# A nanobody against an ASCH domain-containing protein

The target is an ASCH domain-containing protein from Xanthomonadaceae: MLDPVLRTCGDETGRRRRDNEPPLSPEPTMDQSPAPLLTFVNPQFHAGRNLSVRRGSRWHGVAQARLQLPPGVPEITVPLTTQLRHFNTLTAADLADEHDPSCRTPEGLLAVLQQIYPGFQADETVTLVHFQMD

The starting binder is a 122-residue nanobody: QVQLVESGGGVVQPGRSLRLSCAASGFTSSIISIGWYRQAPGKQRELVASILLKIGVTNYADSVKGRFTISRDNSKNTMYLQMNSLKPEDTAVYYCATVELNEETDQFIFHWGQGTQVTVSS

The two are predicted to dock like this:
């Protein structure tokens, strides 16, 4: 009985399974659990493609979200496409669709993320969360 | 927990000024910004001005740039909105709000005041 807990995987953090979730089914399934809520410090968006950059990997693989809009505006549910990146690999081209104009350069985005997320460093992983607005 | 009390609204003629105040209490280190929003009847609530608290970066709606100034008195946990050159289009209920980050869920949570009415009319 020589196998104490040798390989306790550390990626089980309050979730039921690995981060590489199975592909989502397009069924309406389901919504017995509502899609997660995506919130913004400034919920202003442009028509067409939008991007929001989030610390870490929490949003990676999430297939849709409810967008929280200003009070009095009903939420909308939108599909998401997500991509993990190290922050320091991002270029202005990567950020062209950021919904906040001040975040459309790596320098502007770093300043904003450091104000929002305590201790944010440029060598961290971020998730690029893409969504479409009418 | 966060409590926000607005004051300073009223009825004024076009071209005049008002200063709104927001007394805030119950702040935690997870509050990342404080600001003013407004809502005219039948319209969406919109950002007017905000301050990111850590280094004081401000943001203004285009419609108020050059006329409105947000400021903060650190000693009193009070935020102000100086509104100059008021126009009838500025008529709205003005709300103070804070934004808190829940790092565990990556959720931005708004805490709203009760609002103060500003009416600009001849």
């Amino acid at each position: 009985m020589l196998d104490p807990v040798l390989r306790t995987c550390g990626d089980e953090t309050g979730r039921r399974r690995r981060d590489n979730e199975p592909p989502l089914s397009p069924e309406p399934t389901m919504d017995q659990s509502p899609a997660p809520l995506l919130t913004f410090v400034n919920p202003q968006f442009h028509a067409g493609r939008n991007l929001s950059v989030r610390r870490g990997s929490r949003w990676h693989g999430v297939a849709q979200a409810r967008l929280q809009l200003p009070p009095g505006v009903p939420e909308i549910t939108v599909p998401l496409t997500t991509q993990l990146r190290h922050f320091n690999t991002l270029t202005a081209a990567d950020l062209a669709d950021e919904h906040d104009p001040s975040c459309r350069t790596p320098e502007g985005l770093l300043a904003v993320l450091q104000q929002i997320y305590p201790g944010f460093q440029a060598d961290e992983t971020v998730t690029l969360v893409h969504f479409q607005m009418d | 927990q966060v409590q926000l009390v607005e004051s300073g609204g009223g009825v004024v003629q076009p071209g005049r000024s008002l200063r709104l105040s927001c007394a805030a209490s119950g702040f935690t280190s997870s509050i990342i910004s404080i600001g003013w929003y407004r809502q005219a009847p039948g319209k969406q609530r919109e950002l007017v001005a905000s301050i990111l608290l850590k280094i004081g970066v401000t943001n203004y709606a285009d419609s108020v740039k050059g006329r409105f100034t947000i400021s903060r008195d650190n000693s009193k946990n009070t935020m102000y909105l100086q509104m100059n050159s008021l126009k009838p289009e500025d008529t709205a209920v003005y709300y103070c709000a804070t934004v808190e980050l829940n790092e565990e869920t990556d959720q931005f949570i708004f805490h709203w005041g009760q609002g103060t009415q500003v009416t600009v009319s001849s």

The site includes a target loop spanning Leu37 to Gln44, a helical face bearing Gln115 and Ile116, and a proline-rich loop around Pro71. The nanobody's CDR3 lies along the first loop, all three CDRs meet the helix, and its framework rests on the proline-rich loop. Numbering is sequential along each chain rather than by an antibody scheme, and all mutations are in the binder.

Each effect rests on how a structure-predicting model rates the interface, so structures and outcomes alike are computed, not measured.

## 1. Phe108Trp

Phe108Trp is predicted to diminish binding greatly. In CDR3, Phe108 nestles among target Thr39, Phe40, Val41 and Ile116, with its backbone hydrogen-bonded to Thr39. With tryptophan, the binder cannot be placed reliably, which suggests that the larger ring does not fit this mostly nonpolar niche.

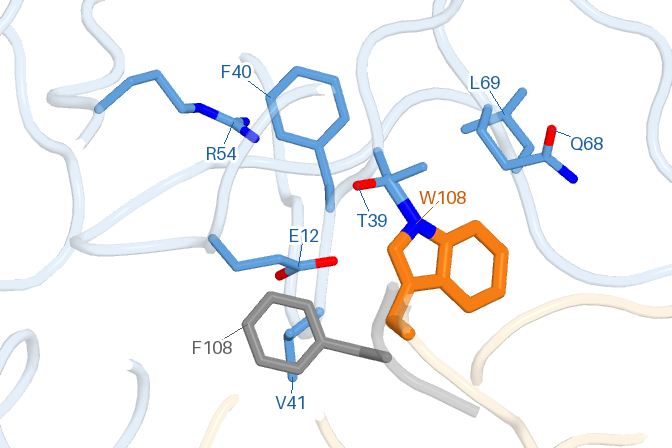
Phe108Trp near target Thr39, Phe40 and Val41, with the old side chain gray, the new one orange and target residues blue. Each close-up shows one of several predicted models, with close polar atoms joined by dashes; only those that persist from model to model count as bonds in the text.

## 2. Glu103Gln + Thr105Trp

Glu103Gln + Thr105Trp scores about level with the starting design. Gln103 in CDR3 keeps the glutamate's contact with target Pro118. The pose shifts, and where Thr105 only grazes target Arg58, the tryptophan lies against target Thr13 and Gly14, without evident net benefit.

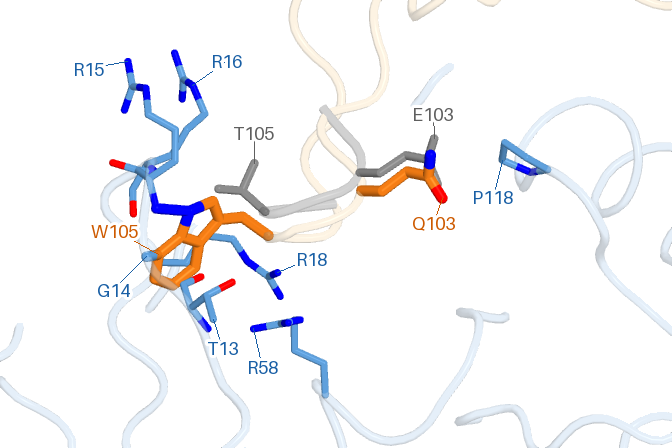
Glu103Gln + Thr105Trp with target Thr13, Gly14, Arg58 and Pro118.

## 3. Val57Ser

Val57Ser leaves predicted affinity essentially unchanged. The CDR2 valine rests on target Gln115, whereas the small, polar serine finds no lasting partner and the pose shifts. The valine's contact appears dispensable.

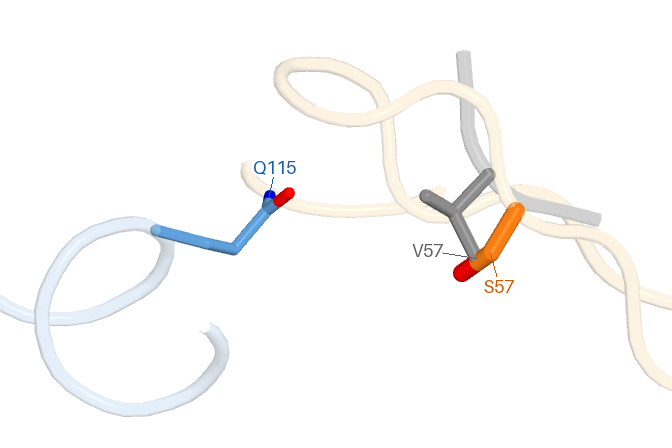
Val57Ser beside target Gln115.

## 4. Ile55Leu

Ile55Leu outperforms the starting design in silico. Both isomers pack against target Gln115 from CDR2, but the mutant adds a backbone hydrogen bond to that residue. Moving the side chain's branch point outward may let the main chain settle closer to the helix. This mutant becomes the best design so far.

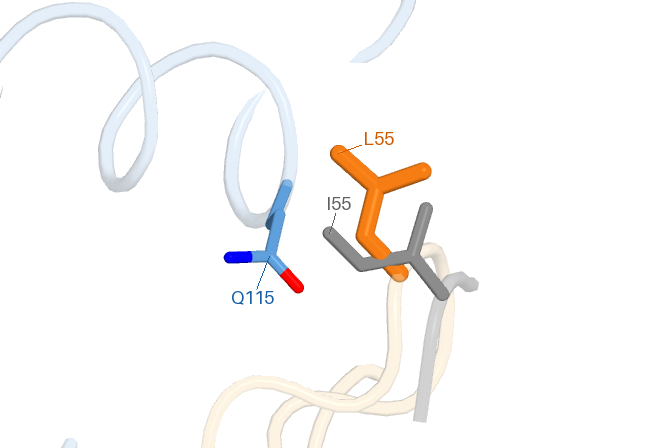
Ile55Leu with target Gln115.

## 5. Glu104Asp

The predicted effect of Glu104Asp, made on the Leu55 design, is neutral. Either acid at this CDR3 position hydrogen-bonds to target Arg58 through its backbone, which probably explains why shortening the side chain matters little.

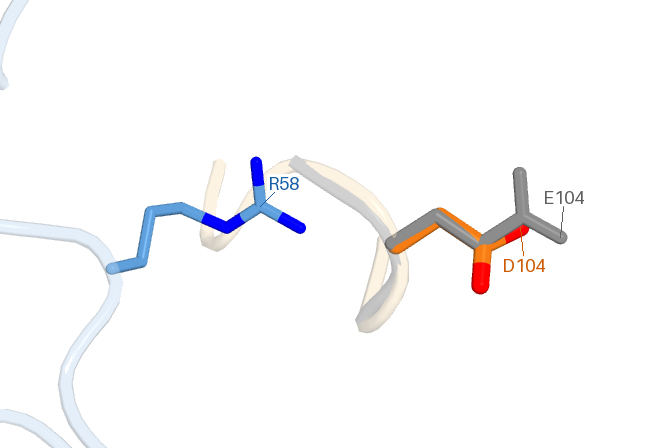
Glu104Asp next to target Arg58.

## 6. Gln107Ser

Gln107Ser scores on a par with the best design so far. The CDR3 glutamine hydrogen-bonds to target Thr39 and the backbone of target Leu37, while the shorter serine hardly reaches Thr39. Binder Phe110 gains packing on target Val41, possibly offsetting the loss.

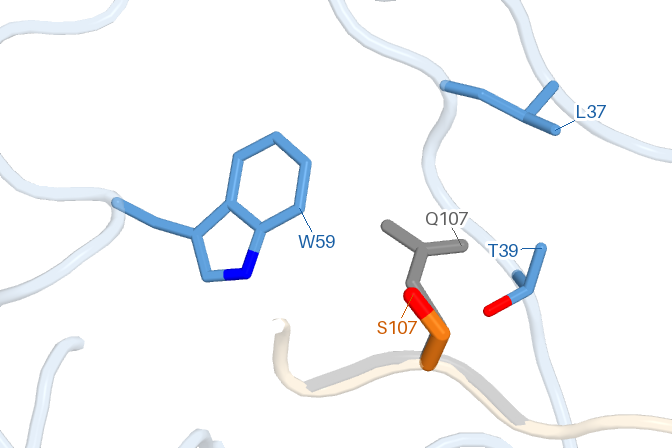
Gln107Ser with target Leu37, Thr39 and Trp59.

## 7. Glu103Tyr

With Glu103Tyr, predicted affinity decreases. In the Leu55 design, Glu103 forms a salt bridge with target Arg55 and touches target Pro118. Tyrosine keeps only the proline contact. The lost charge pair need not be the cause, since a bulky, rigid ring may itself be awkward in this part of CDR3.

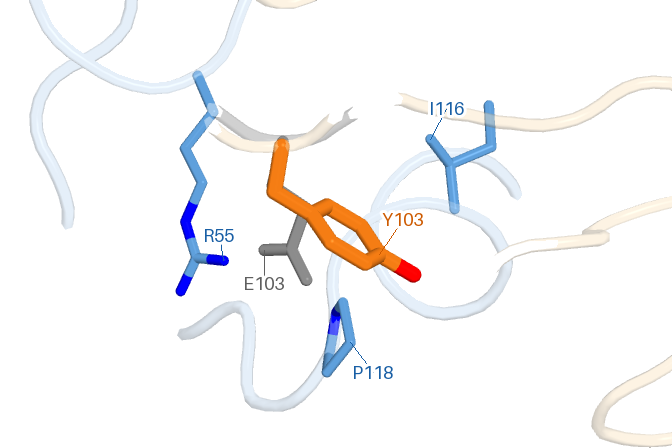
Glu103Tyr among target Arg55, Ile116 and Pro118.

## 8. Asn59Asp

Asn59Asp makes no appreciable difference to predicted binding. The CDR2 asparagine brushes target Asn42 and Asp100, whereas the aspartate pairs with target Arg7, and binder Phe110 settles onto target Val41. Salt bridges often repay little more than the cost of stripping water from their charges, as may be the case here.

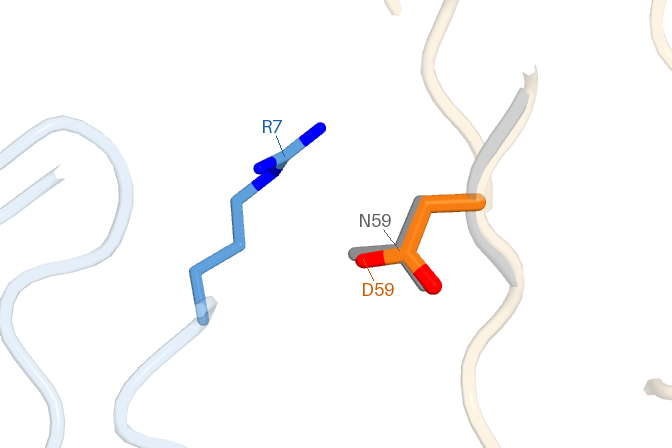
Asn59Asp with target Arg7, the old binder overlaid on the new pose.

## 9. Ser50Leu

Ser50Leu roughly matches the best design so far in silico. Ser50 in CDR2 has no persistent target contact, and leucine only skims target Val41. The added hydrocarbon seems to bury too little surface to matter.

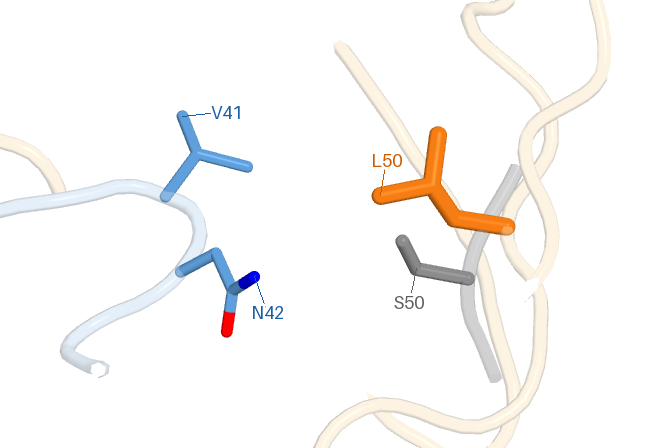
Ser50Leu near target Val41 and Asn42.

## 10. Leu55Asn

The predicted effect of Leu55Asn is strongly negative. Leucine's packing and backbone hydrogen bond with target Gln115 give way to a glancing touch. As the pose shifts, binder Lys54 and Val57 also lose their packing on Gln115, and binder Leu47 leaves target Asn42. Asparagine is similar in size but polar, so a nonpolar side chain at 55 probably helps seat CDR2.

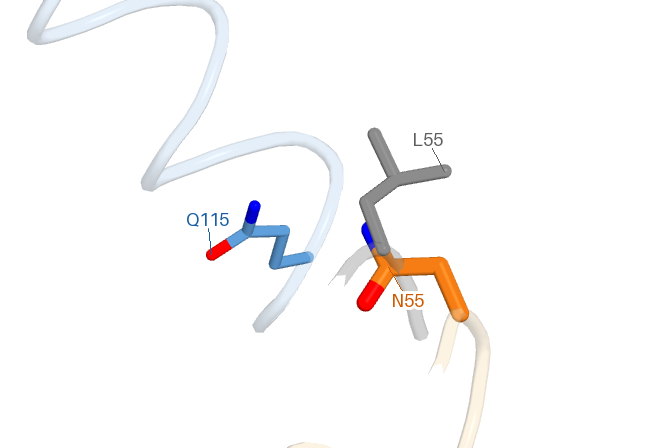
Leu55Asn beside target Gln115.

## 11. Glu103Ala

Predicted affinity holds steady with Glu103Ala. Alanine gives up both the salt bridge to target Arg55 and the packing on target Pro118, so neither appears essential. By comparison, the tyrosine penalty at this position more likely reflects bulk than lost charge.

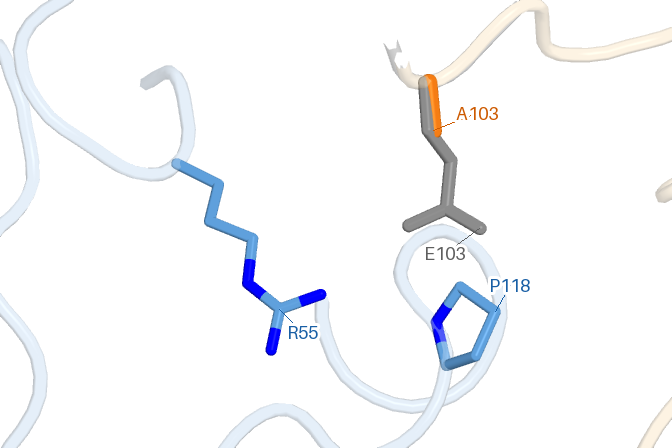
Glu103Ala with target Arg55 and Pro118.

## 12. Ser50Ala + Leu101Phe

Ser50Ala + Leu101Phe scores about the same as the best design so far. Position 50 still lacks a stable partner, and Phe101 in CDR3 covers target Ile116 and Tyr117, as leucine does. Binder Phe110 gains contact with target Val41 while binder Ile32 loses target Ile116, perhaps an even trade.

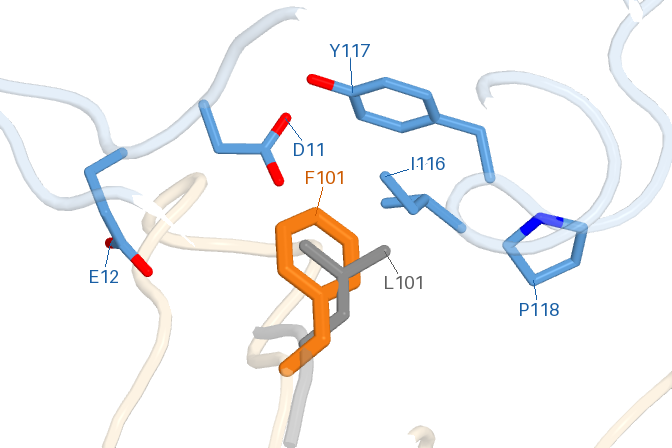
Leu101Phe with target Ile116, Tyr117 and Pro118.

## 13. Phe110His

Phe110His is predicted to boost binding. The CDR3 phenylalanine sits only loosely by target Phe40, Val41 and Pro43. Histidine packs against Val41 and hydrogen-bonds to its backbone, so a ring nitrogen plausibly satisfies a main-chain group that a phenyl ring cannot. Elsewhere, binder Gln44 meets target Pro70, and binder Glu103 loses its salt bridge to target Arg55. His110 is carried forward with Leu55.

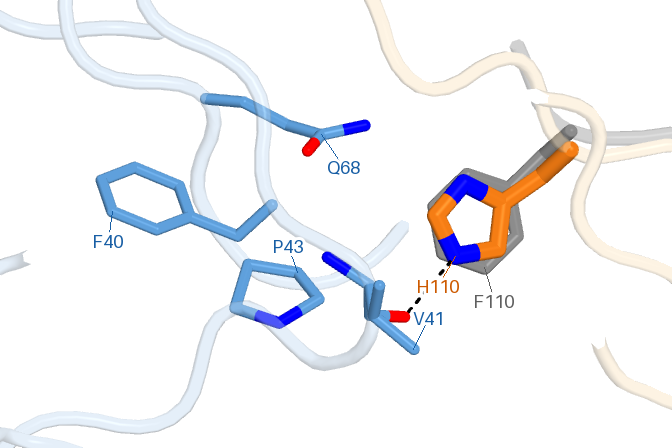
Phe110His with target Phe40, Val41, Pro43 and Gln68.

## 14. Asn102Asp

Asn102Asp has a negligible predicted effect. Neither residue at this CDR3 position engages the target consistently, so the new charge presumably has little to act on.

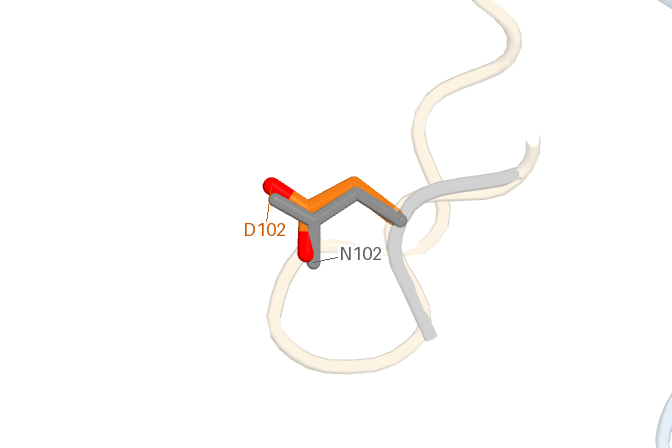
Asn102Asp, with no target residue close enough to be drawn.

## 15. Leu52Tyr + Leu55Ile

Predicted affinity increases with Leu52Tyr + Leu55Ile. Whereas Leu52 in CDR2 leans on target Gln115, tyrosine packs against target Val41 and Val112 and hydrogen-bonds to target Asp100, a setting that suits a nonpolar ring with a polar tip. Ile55 keeps the backbone bond to Gln115 but moves its packing to target Ala111 and Val112.

The pose shifts, bringing binder Tyr37 onto target Pro43 and Pro70 and giving binder Ile32 a backbone bond to target Gln115. Binder Gln44, Lys54 and Leu101 lose contacts with target Pro70, Gln114 and Ile116, respectively. This mutant alone cannot divide the credit between its mutations, and both are carried forward.

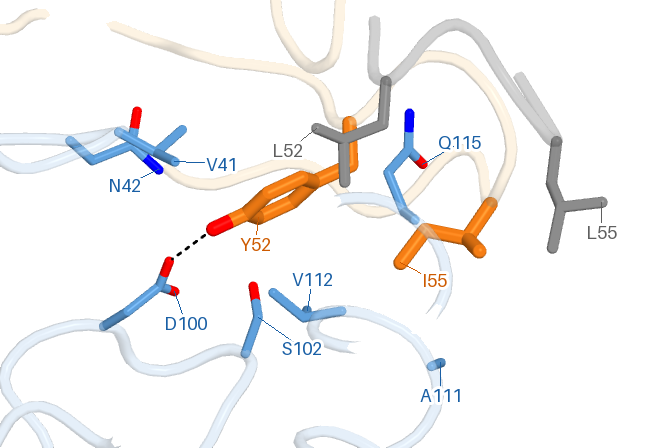
Leu52Tyr + Leu55Ile with target Val41, Asp100, Ala111, Val112 and Gln115.

## 16. Tyr52Leu + Glu100Thr

Tyr52Leu + Glu100Thr scores below the best design so far. Leucine returns to target Gln115, abandoning target Val41, Val112 and Asp100, while binder position 100 has no steady partner in either form. In the shifted pose, CDR3 regains contacts, including a salt bridge from Asp106 to target Arg54, but the framework loses packing on target Pro43 and Pro70. The missing tyrosine is the likelier cause, though it is not isolated here.

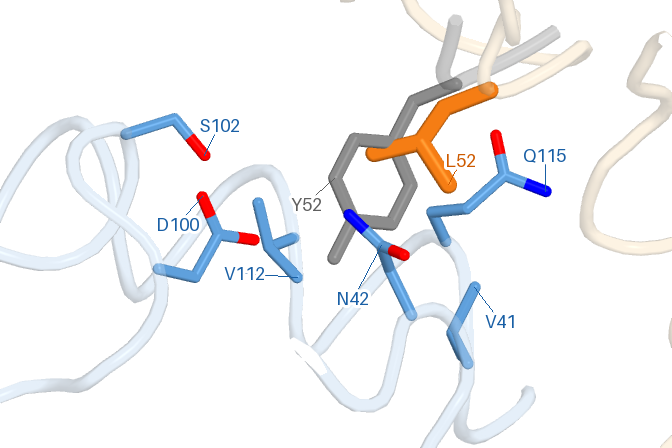
Tyr52Leu with target Val41, Asp100, Val112 and Gln115.

## 17. Tyr52Met

Tyr52Met underperforms in silico. Methionine also trades the tyrosine's partners for target Gln115. The binder shifts, losing the Ile32 backbone bond and the Tyr37 packing on the target prolines. A flexible nonpolar chain apparently cannot replace the ring and hydroxyl.

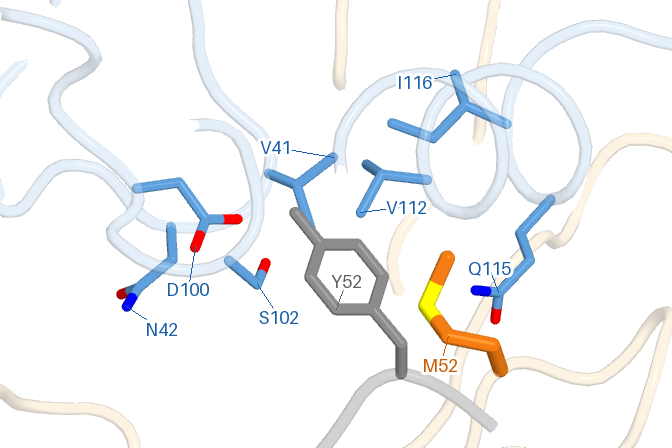
Tyr52Met among target Val41, Asp100, Val112 and Gln115.

## 18. Tyr52Leu

Tyr52Leu alone scores far below the best design so far. Leucine touches target Leu6 and Gln115 instead of Val41, Val112 and Asp100, and the shifted framework loses contacts with target Pro43 and Pro70. This isolates Tyr52 as important when Ile55 is present. The contacts do not explain why the drop is milder alongside Glu100Thr.

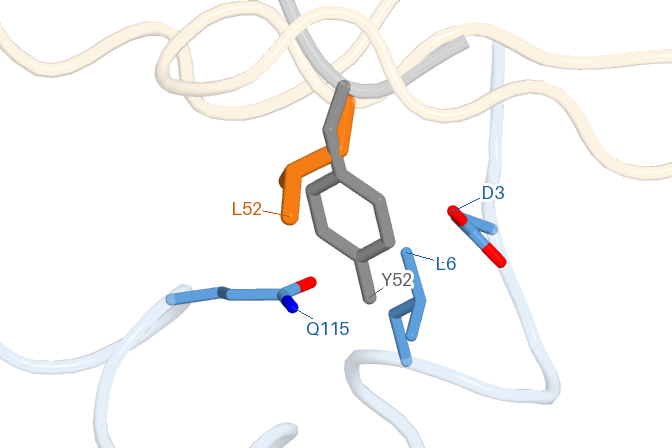
Tyr52Leu with target Asp3, Leu6 and Gln115, the old binder overlaid on the new pose.

## The final design

The best design overall is mutant 15: QVQLVESGGGVVQPGRSLRLSCAASGFTSSIISIGWYRQAPGKQRELVASIYLKIGVTNYADSVKGRFTISRDNSKNTMYLQMNSLKPEDTAVYYCATVELNEETDQFIHHWGQGTQVTVSS

It scores far above the start, with a confidently predicted interface. Because position 55 has returned to isoleucine, its only net mutations are Leu52Tyr + Phe110His.

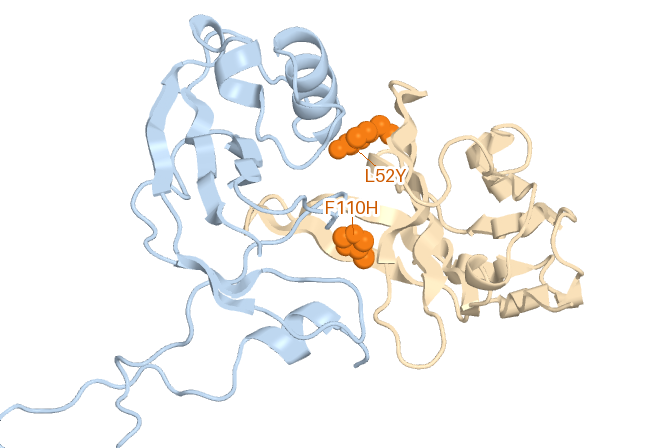
The final complex, with the target pale blue, the binder pale orange and the Leu52Tyr and Phe110His side chains as orange spheres.

## What this target wants from a binder

The predictions favor a binder that surrounds target Val41 and satisfies nearby polar groups. Phenylalanine at binder position 108 fits between the target's loop and helix. Histidine at 110 bonds to the Val41 backbone, and tyrosine at 52 spans target Val41 and Val112 while reaching Asp100. Position 55 suits a branched nonpolar residue against the helix: leucine is preferred alongside Leu52, and only isoleucine is tested alongside Tyr52. Framework Tyr37, Arg45 and Trp112 cover target prolines in the model, though no mutant probes them.

The predictions disfavor tryptophan at 108, asparagine at 55, tyrosine at 103, and leucine or methionine in place of Tyr52. Salt bridges gained at 59 or lost at 103 change little in themselves, so modelled binding appears to depend more on close fit and well-placed hydrogen bonds than on added charge.